Biochemist: What surface does this nanobody cover on its target, a polymerase nucleotidyl transferase domain-containing protein? Numbering is sequential along each chain, not by an antibody scheme.

Target: MSTVRVTYFDKEAVHRALQEYVHALVERHPELEEVVLFGSLVTGTPVPGSDVDLLLILRESDRPFLERIARFLPSRFPVDVDVFPYTRAEIERMTADRNWLVCSALRTGRTLFRRSA

Starting nanobody: ELQLVESGGGLVQAGGSLTVSCAASGDTSGIFFLGWSRQAPGKERELVAEITFVGVTEYADTVKGRFTISRDNAKNTLYLQMNSLKPEDTAMYYCAADTLSDTSTLEVHWGQGTQVTVSG

In silico complex, binder last:
């Protein structure tokens, strides 16, 4: 029997990396109003090496969506991470359009950060 | 293996103050959210206050300005300071932790609760 590959999930490393990443985002991006954790980590659909899915709610942005992703995406992370940096106006429009991703994230997600008024 | 033990509940007069505590022990790695919920007889359990692993706090509207959540990381202890207590704050108060499991999902862990009774 050759080597068996096992996907290792290090919950302590993920917790630490996410904590450091959210802290850095909040410091560097004053337009960031909320960070919402959603997807498989929250819904309880277990998979090895689960993605971290983050809805990043911005007050405003003058950048195209793909440029925003590049600015918010972490350079290194112990698991796959997806970021969805939308403005409040875009969230409102996407919700009115019944966009599945945004509606799901708002319904089932857990807020990690919310900026004080 | 995570264990949550509440303490500090009791009988207090309306307008009074009380602090409840929750000691966390065992596998405390991976705690994303730590908080207090309460359940009065015949009512659904409701979130009262929550603190995230980045230190952000959230409160139910019914307790804002009166209750303060805090944690002491050195003692692995969560606190809820309750001021200006009202009879409607009477409930069993439960500590809850949302932790990242070995199966890559958040799981909620509950304590056994501590009773807070506010007499008018």
């Amino acid at each position: 029997m050759s080597t068996v590959r096992v996907t290792y999930f290090d919950k302590e490393a993920v917790h630490r990396a996410l904590q450091e990443y959210v802290h850095a985002l909040v410091e560097r991006h004053p337009e960031l109003e909320e960070v919402v954790l959603f997807g498989s980590l929250v819904t309880g659909t277990p998979v090895p090496g689960s993605d971290v899915d983050l809805l990043l709610i911005l007050r405003e942005s003058d950048r195209p969506f793909l440029e925003r992703i590049a600015r918010f995406l972490p350079s290194r992370f112990p698991v796959d991470v997806d970021v969805f940096p939308y403005t409040r106006a875009e969230i409102e429009r996407m919700t009115a359009d019944r966009n599945w991703l945004v509606c799901s994230a708002l319904r089932t997600g857990r807020t990690l950060f919310r900026r004080s008024a | 293996e995570l264990q949550l033990v509440e303490s500090g509940g009791g009988l207090v007069q309306a307008g009074g103050s009380l602090t409840v505590s929750c000691a966390a022990s065992g596998d405390t790695s991976g705690i994303f959210f730590l908080g207090w919920s309460r359940q009065a007889p015949g009512k659904e359990r409701e979130l009262v206050a929550e603190i995230t692993f980045v230190g952000v706090t959230e409160y139910a509207d019914t307790v804002k300005g009166r209750f303060t959540i805090s944690r002491d990381n050195a003692k692995n202890t969560l606190y809820l300071q309750m001021n200006s207590l009202k009879p409607e704050d009477t409930a069993m108060y439960y500590c809850a932790a949302d932790t990242l499991s070995d199966t890559s999902t958040l799981e909620v862990h509950w304590g056994q609760g501590t009773q807070v009774t506010v007499s008018g």

Structural biologist: It covers the target's helix from Lys11 to Val22, the strand from Arg110 to Arg114, and a nonpolar patch including Phe9, Leu37 and Leu41. Every structure and binding effect we discuss is computed, not measured.

Biochemist: Is the Leu100Trp candidate, in CDR3, worth pursuing for binding?

Structural biologist: No, it is predicted to bind far worse. Leucine nestles among target Phe9, Lys11, Val14 and Leu41. With tryptophan the nanobody cannot be placed reliably, perhaps because the ring is too bulky.

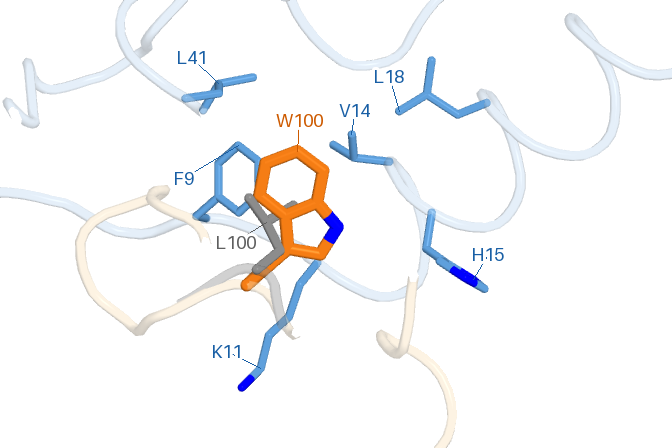
Leu100Trp near target Phe9, Val14 and Leu41, with the old side chain gray, the new orange and target residues blue. Each close-up shows one of several predicted models, with close polar atoms joined by dashes; only those that persist from model to model count as bonds in the text.

Biochemist: Summarise the binding consequence of Leu106Val, also in CDR3.

Structural biologist: Greatly reduced predicted binding. Leu106 shares a backbone hydrogen bond with target Leu41. Valine could in principle keep it, yet no dependable binding arrangement emerges, so the contacts leave this loss unexplained.

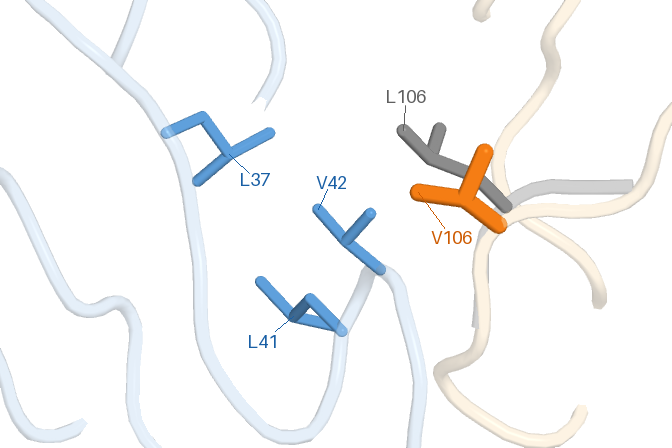
Leu106Val beside target Leu37, Leu41 and Val42.

Biochemist: Would Ser104Phe, in CDR3, be preferred over the running best?

Structural biologist: Yes, it is predicted to bind far better and becomes the running best. Serine touches only target Phe9, whereas phenylalanine also reaches Val14, Leu41, Asp51, Val52 and Val79. The ring probably fills a largely hydrophobic pocket, shielding it from water.

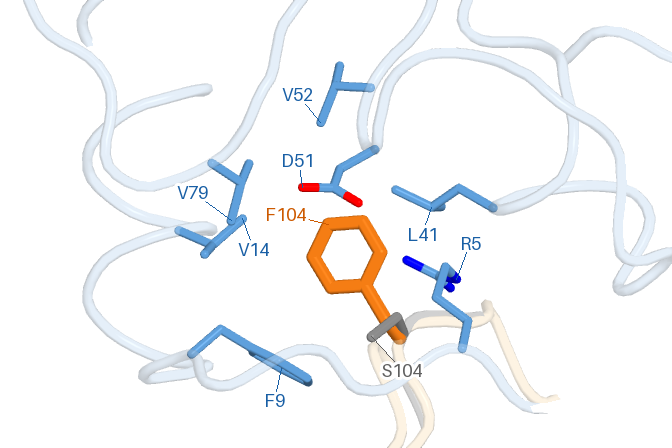
Ser104Phe among target Phe9, Val14, Leu41, Asp51, Val52 and Val79.

Biochemist: By your best estimate, does Leu106Trp strengthen, weaken or preserve binding?

Structural biologist: It weakens it greatly, by this estimate. In the running best, Leu106 rests against target Leu41 as well as bonding to its backbone. Tryptophan leaves the complex uncertain, and as smaller valine also fares badly, leucine's shape may matter.

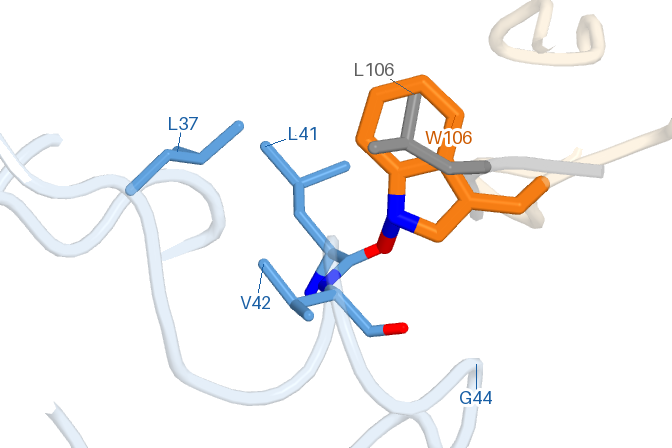
Leu106Trp near target Leu37, Leu41, Val42 and Gly44.

Biochemist: Estimate whether Phe104Gln improves, impairs or maintains binding.

Structural biologist: It is expected to impair it. Glutamine keeps only the contact with target Phe9, and its polar amide is presumably a poor match for the valines and leucine around the ring.

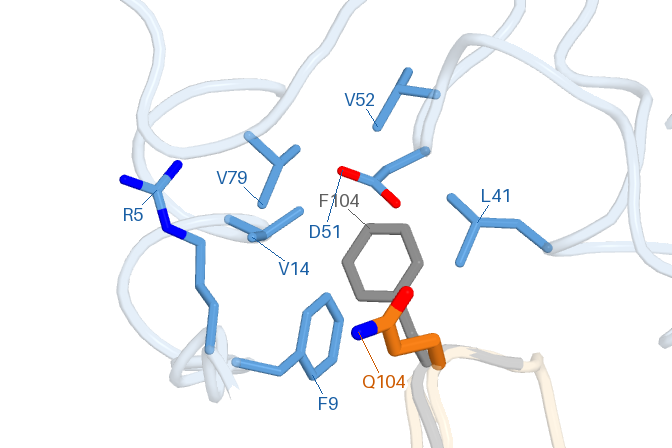
Phe104Gln with target Phe9, Val14, Leu41 and Val79.

Biochemist: Is Phe53Asn, in CDR2, worth pursuing?

Structural biologist: No, modelled binding is worse. Phenylalanine lies against target His15, Leu18, Gln19 and Leu112. Asparagine retains only the His15 contact and the backbone hydrogen bond to Gln19, and binder Phe32 loses target Leu37. Reduced nonpolar contact is the likely cost.

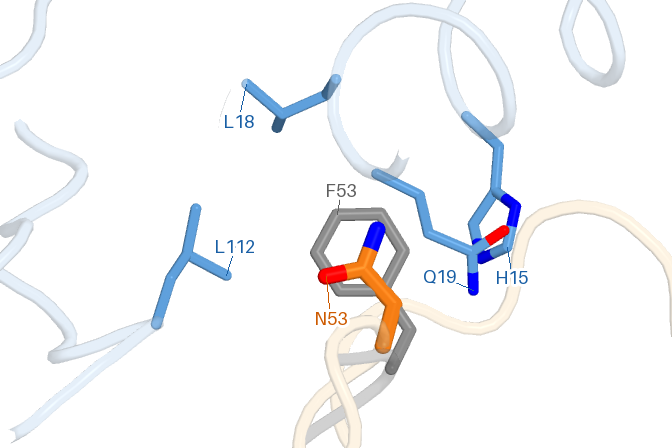
Phe53Asn near target His15, Leu18, Gln19 and Leu112.

Biochemist: What is the binding consequence of Leu106Asp?

Structural biologist: Sharply reduced binding, in the prediction. Leucine's contacts with target Leu41 give way to a complex too uncertain to interpret. A charge may sit badly there, but the uncharged substitutions also point to a need for leucine's fit.

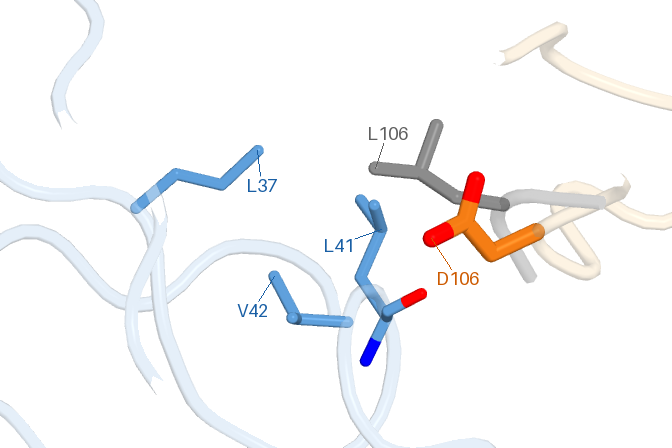
Leu106Asp, overlaid on the earlier design's pose, near target Leu37, Leu41 and Val42.

Biochemist: Would Gly30Ala, in CDR1, be preferred over the running best?

Structural biologist: Yes, it is predicted to bind better and is carried forward. Glycine only grazes target His15, while alanine rests against target Lys11. The methyl group adds a little contact surface and may also steady the loop.

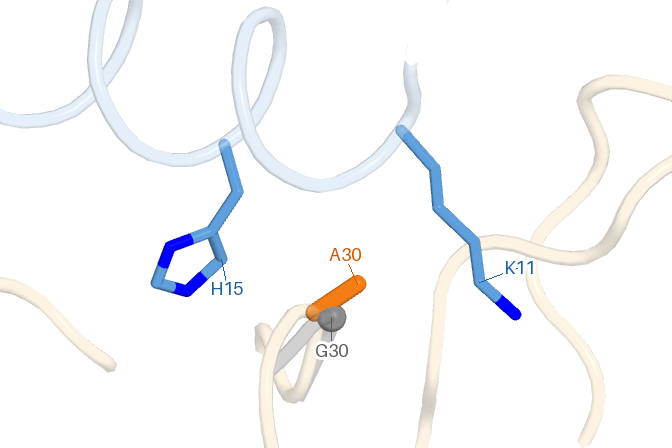
Gly30Ala beside target Lys11 and His15.

Biochemist: Does Glu58Asp, in CDR2, strengthen, weaken or preserve binding?

Structural biologist: It preserves it, by this estimate. The shorter acid loses glutamate's packing against target Arg114 but keeps the salt bridge, which seems to be the part that matters. Glutamate stays.

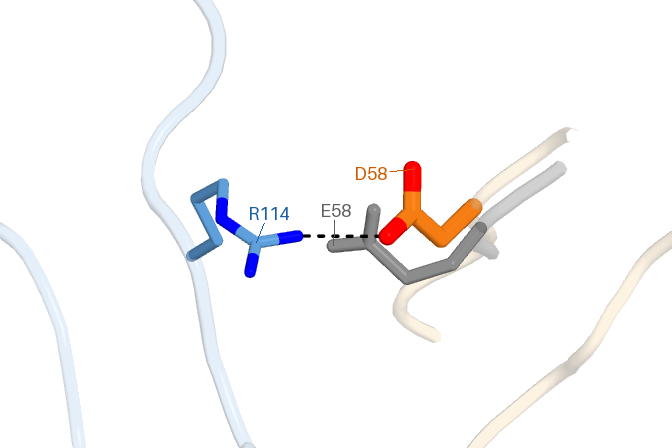
Glu58Asp beside target Arg114.

Biochemist: Estimate whether Phe33Tyr, in CDR1, improves, impairs or maintains binding.

Structural biologist: It is expected to maintain it. Both rings contact target Arg110 and Leu112. Tyrosine also touches Thr111 and hydrogen-bonds to the Arg110 and Thr111 backbone, perhaps merely replacing bonds to water. The running best keeps phenylalanine.

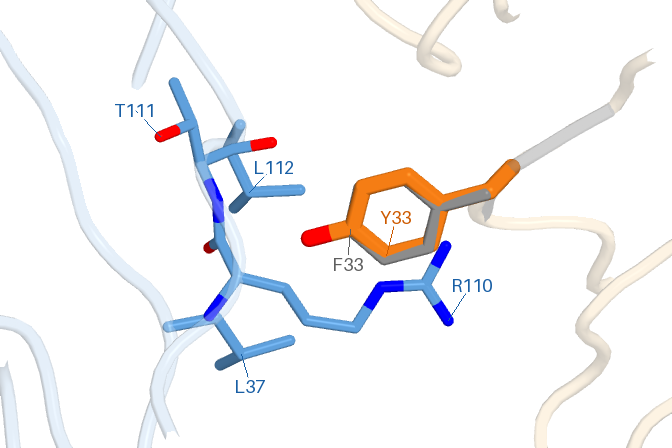
Phe33Tyr alongside target Arg110, Thr111 and Leu112.

Biochemist: Is the neighbouring substitution, Phe32Ile, worth pursuing?

Structural biologist: No, computed binding is far worse. Phenylalanine spans target His15, Leu18 and Leu37, but isoleucine touches only His15, apparently lacking the reach. Binder Val54 also loses target Gln19. New contacts from binder Ser29 to target His15 and binder Leu106 to target Val42 do not compensate.

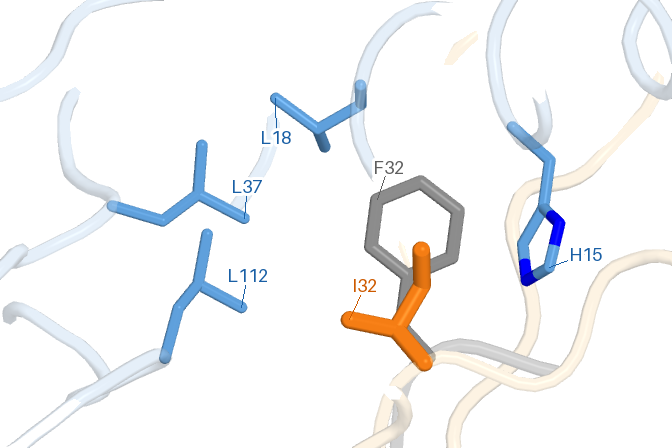
Phe32Ile near target His15, Leu18 and Leu37.

Biochemist: Summarise what Phe33His does to binding.

Structural biologist: Predicted binding drops steeply. Histidine keeps target Leu112 and bonds to the Thr111 backbone, but leaves Arg110. Despite new contacts elsewhere, binder Glu50 loses its salt bridge to target Arg110, and binder Thr52 its hydrogen bond and packing with Leu112. A six-membered ring may support those neighbours.

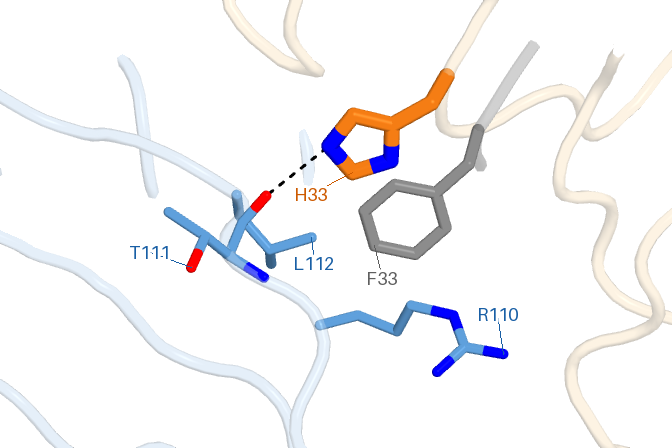
Phe33His alongside target Arg110, Thr111 and Leu112.

Biochemist: Would Phe53Ser be preferred for engaging the target?

Structural biologist: No, the running best is predicted to bind better. Like asparagine, serine keeps target His15 and the backbone bond to Gln19 but gives up packing against Leu18, Gln19 and Leu112. Binder Val54 loses Gln19 too. Small polar groups seem unable to cover this patch.

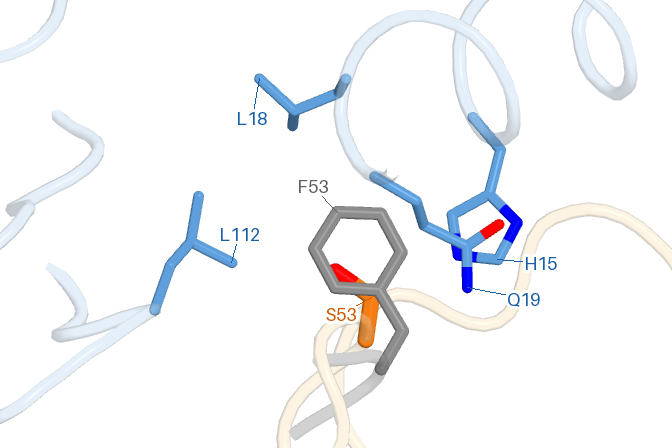
Phe53Ser near target His15, Leu18, Gln19 and Leu112.

Biochemist: What is your best estimate for Val54Phe, in CDR2?

Structural biologist: It weakens binding, by this estimate. The ring keeps valine's contacts with target Gln19, Val22 and His23 and adds Leu112. However, binder Phe53 loses Leu112 and its backbone bond to Gln19, suggesting that the adjacent rings compete for room.

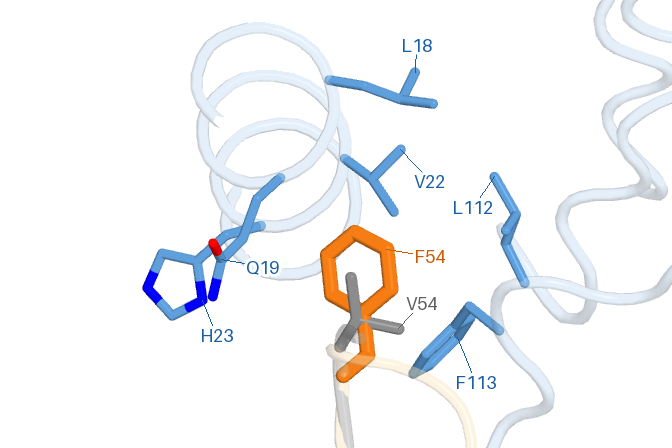
Val54Phe among target Gln19, Val22, His23 and Leu112.

Biochemist: Does Phe104Ile improve, impair or maintain binding?

Structural biologist: It impairs predicted binding. Isoleucine touches target Phe9 and Asp51 but misses Val14, Leu41, Val52 and Val79, and binder Asp102 loses its salt bridge to target Lys11. Hydrophobicity without the ring's shape appears insufficient.

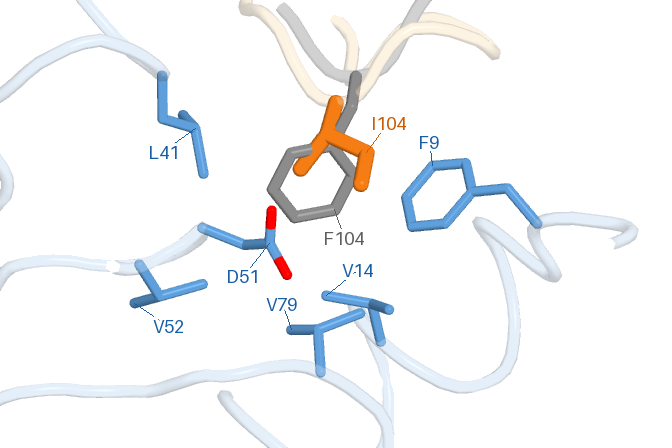
Phe104Ile with target Phe9, Val14, Leu41 and Asp51.

Biochemist: Is the Phe33Gln candidate worth pursuing?

Structural biologist: No, it is modelled as binding far worse. Glutamine only brushes target Arg110, Thr111 and Leu112. As with histidine, binder Glu50 and Thr52 lose their hold on that strand, reinforcing the idea that phenylalanine supports them.

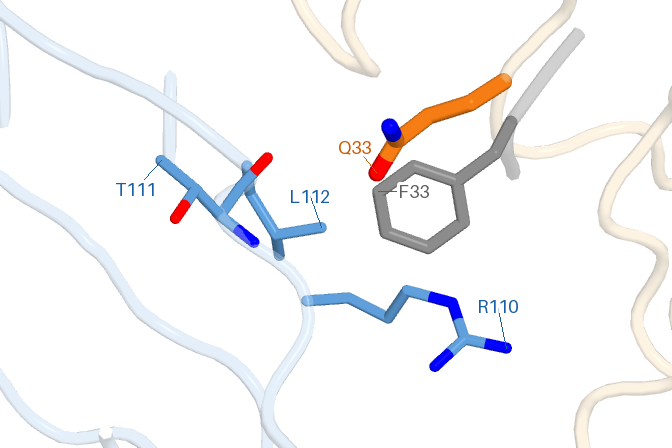
Phe33Gln alongside target Arg110, Thr111 and Leu112.

Biochemist: Summarise the binding consequence of Val56Thr, in CDR2.

Structural biologist: Enhanced predicted binding, so it joins the running best. Valine contacts only target Phe113. Threonine keeps that, touches Arg114 and hydrogen-bonds to the backbone of Leu112 and Arg114. Its hydroxyl probably satisfies the strand's exposed polar groups without adding bulk.

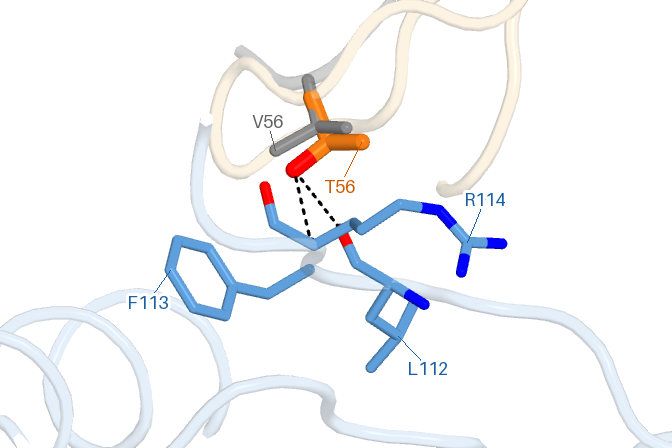
Val56Thr beside target Leu112, Phe113 and Arg114.

Biochemist: Would Phe104Tyr be preferred over the running best?

Structural biologist: No, it is expected to bind worse. Of phenylalanine's target contacts, tyrosine retains just Phe9. Binder Leu100 and Leu106 lose packing against target Leu41, although binder Thr105 gains target Pro46. The pocket may not accommodate the added hydroxyl.

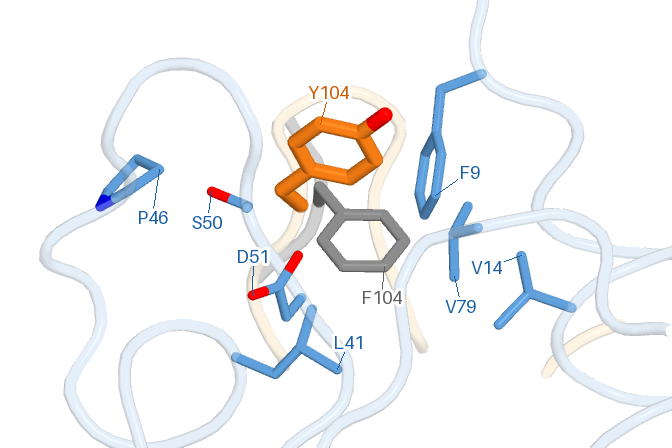
Phe104Tyr with target Phe9, Leu41 and Pro46.

Biochemist: Does Phe104Asp strengthen, weaken or preserve binding?

Structural biologist: It weakens it, by this estimate. Aspartate touches target Phe9 and Ser50 and bonds to the Ser50 backbone, but abandons the rest of the pocket, probably the main cost. Binder Asp102 gains packing against target Lys11, while binder Leu106 loses it against Leu41.

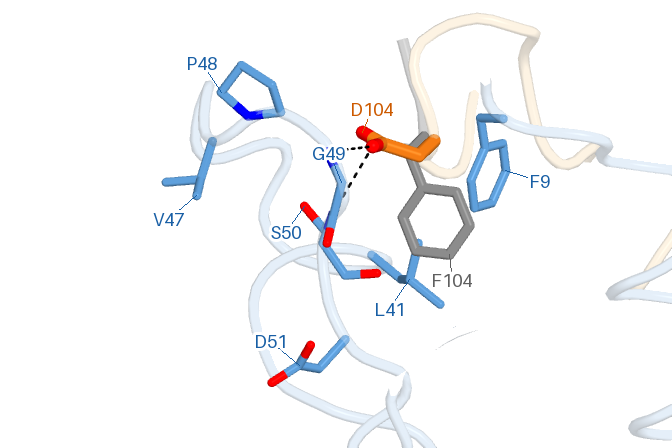
Phe104Asp near target Phe9, Leu41 and Ser50.

Biochemist: Which design comes out best overall?

Structural biologist: The one combining Ser104Phe, Gly30Ala and Val56Thr. It is predicted to bind far better than the start, with a confidently modelled interface.

Final nanobody: ELQLVESGGGLVQAGGSLTVSCAASGDTSAIFFLGWSRQAPGKERELVAEITFVGTTEYADTVKGRFTISRDNAKNTLYLQMNSLKPEDTAMYYCAADTLSDTFTLEVHWGQGTQVTVSG

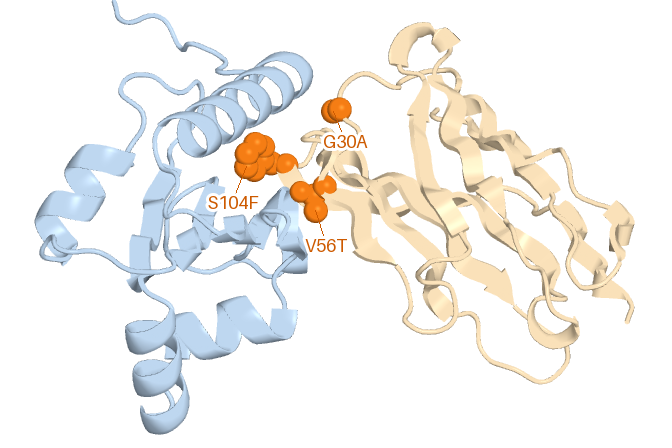
The final complex, target pale blue and binder pale orange, with binder Ala30, Thr56 and Phe104 as orange spheres.

Biochemist: So what does this target want from a binder?

Structural biologist: The predictions favor closely fitted nonpolar side chains: binder Phe104 in the pocket by target Phe9 and Val79, binder Leu100 and Leu106 against target Leu41, and binder Phe32 and Phe53 over target His15 and Leu18. Alanine is preferred to glycine at binder position 30.

Along the target's Arg110 to Arg114 strand, they favor phenylalanine or tyrosine at binder position 33 and threonine at 56 for backbone hydrogen bonds, while either acid serves at 58. Binder Asp27 and Asp102 pair with target Lys11, and binder Glu50 and Asp98 with target Arg110, though no candidate tests these directly.

They disfavor trading those phenylalanines for smaller side chains, whether polar or branched, replacing Leu106, and adding bulk as with phenylalanine at 54, tryptophan at 100 or even tyrosine at 104.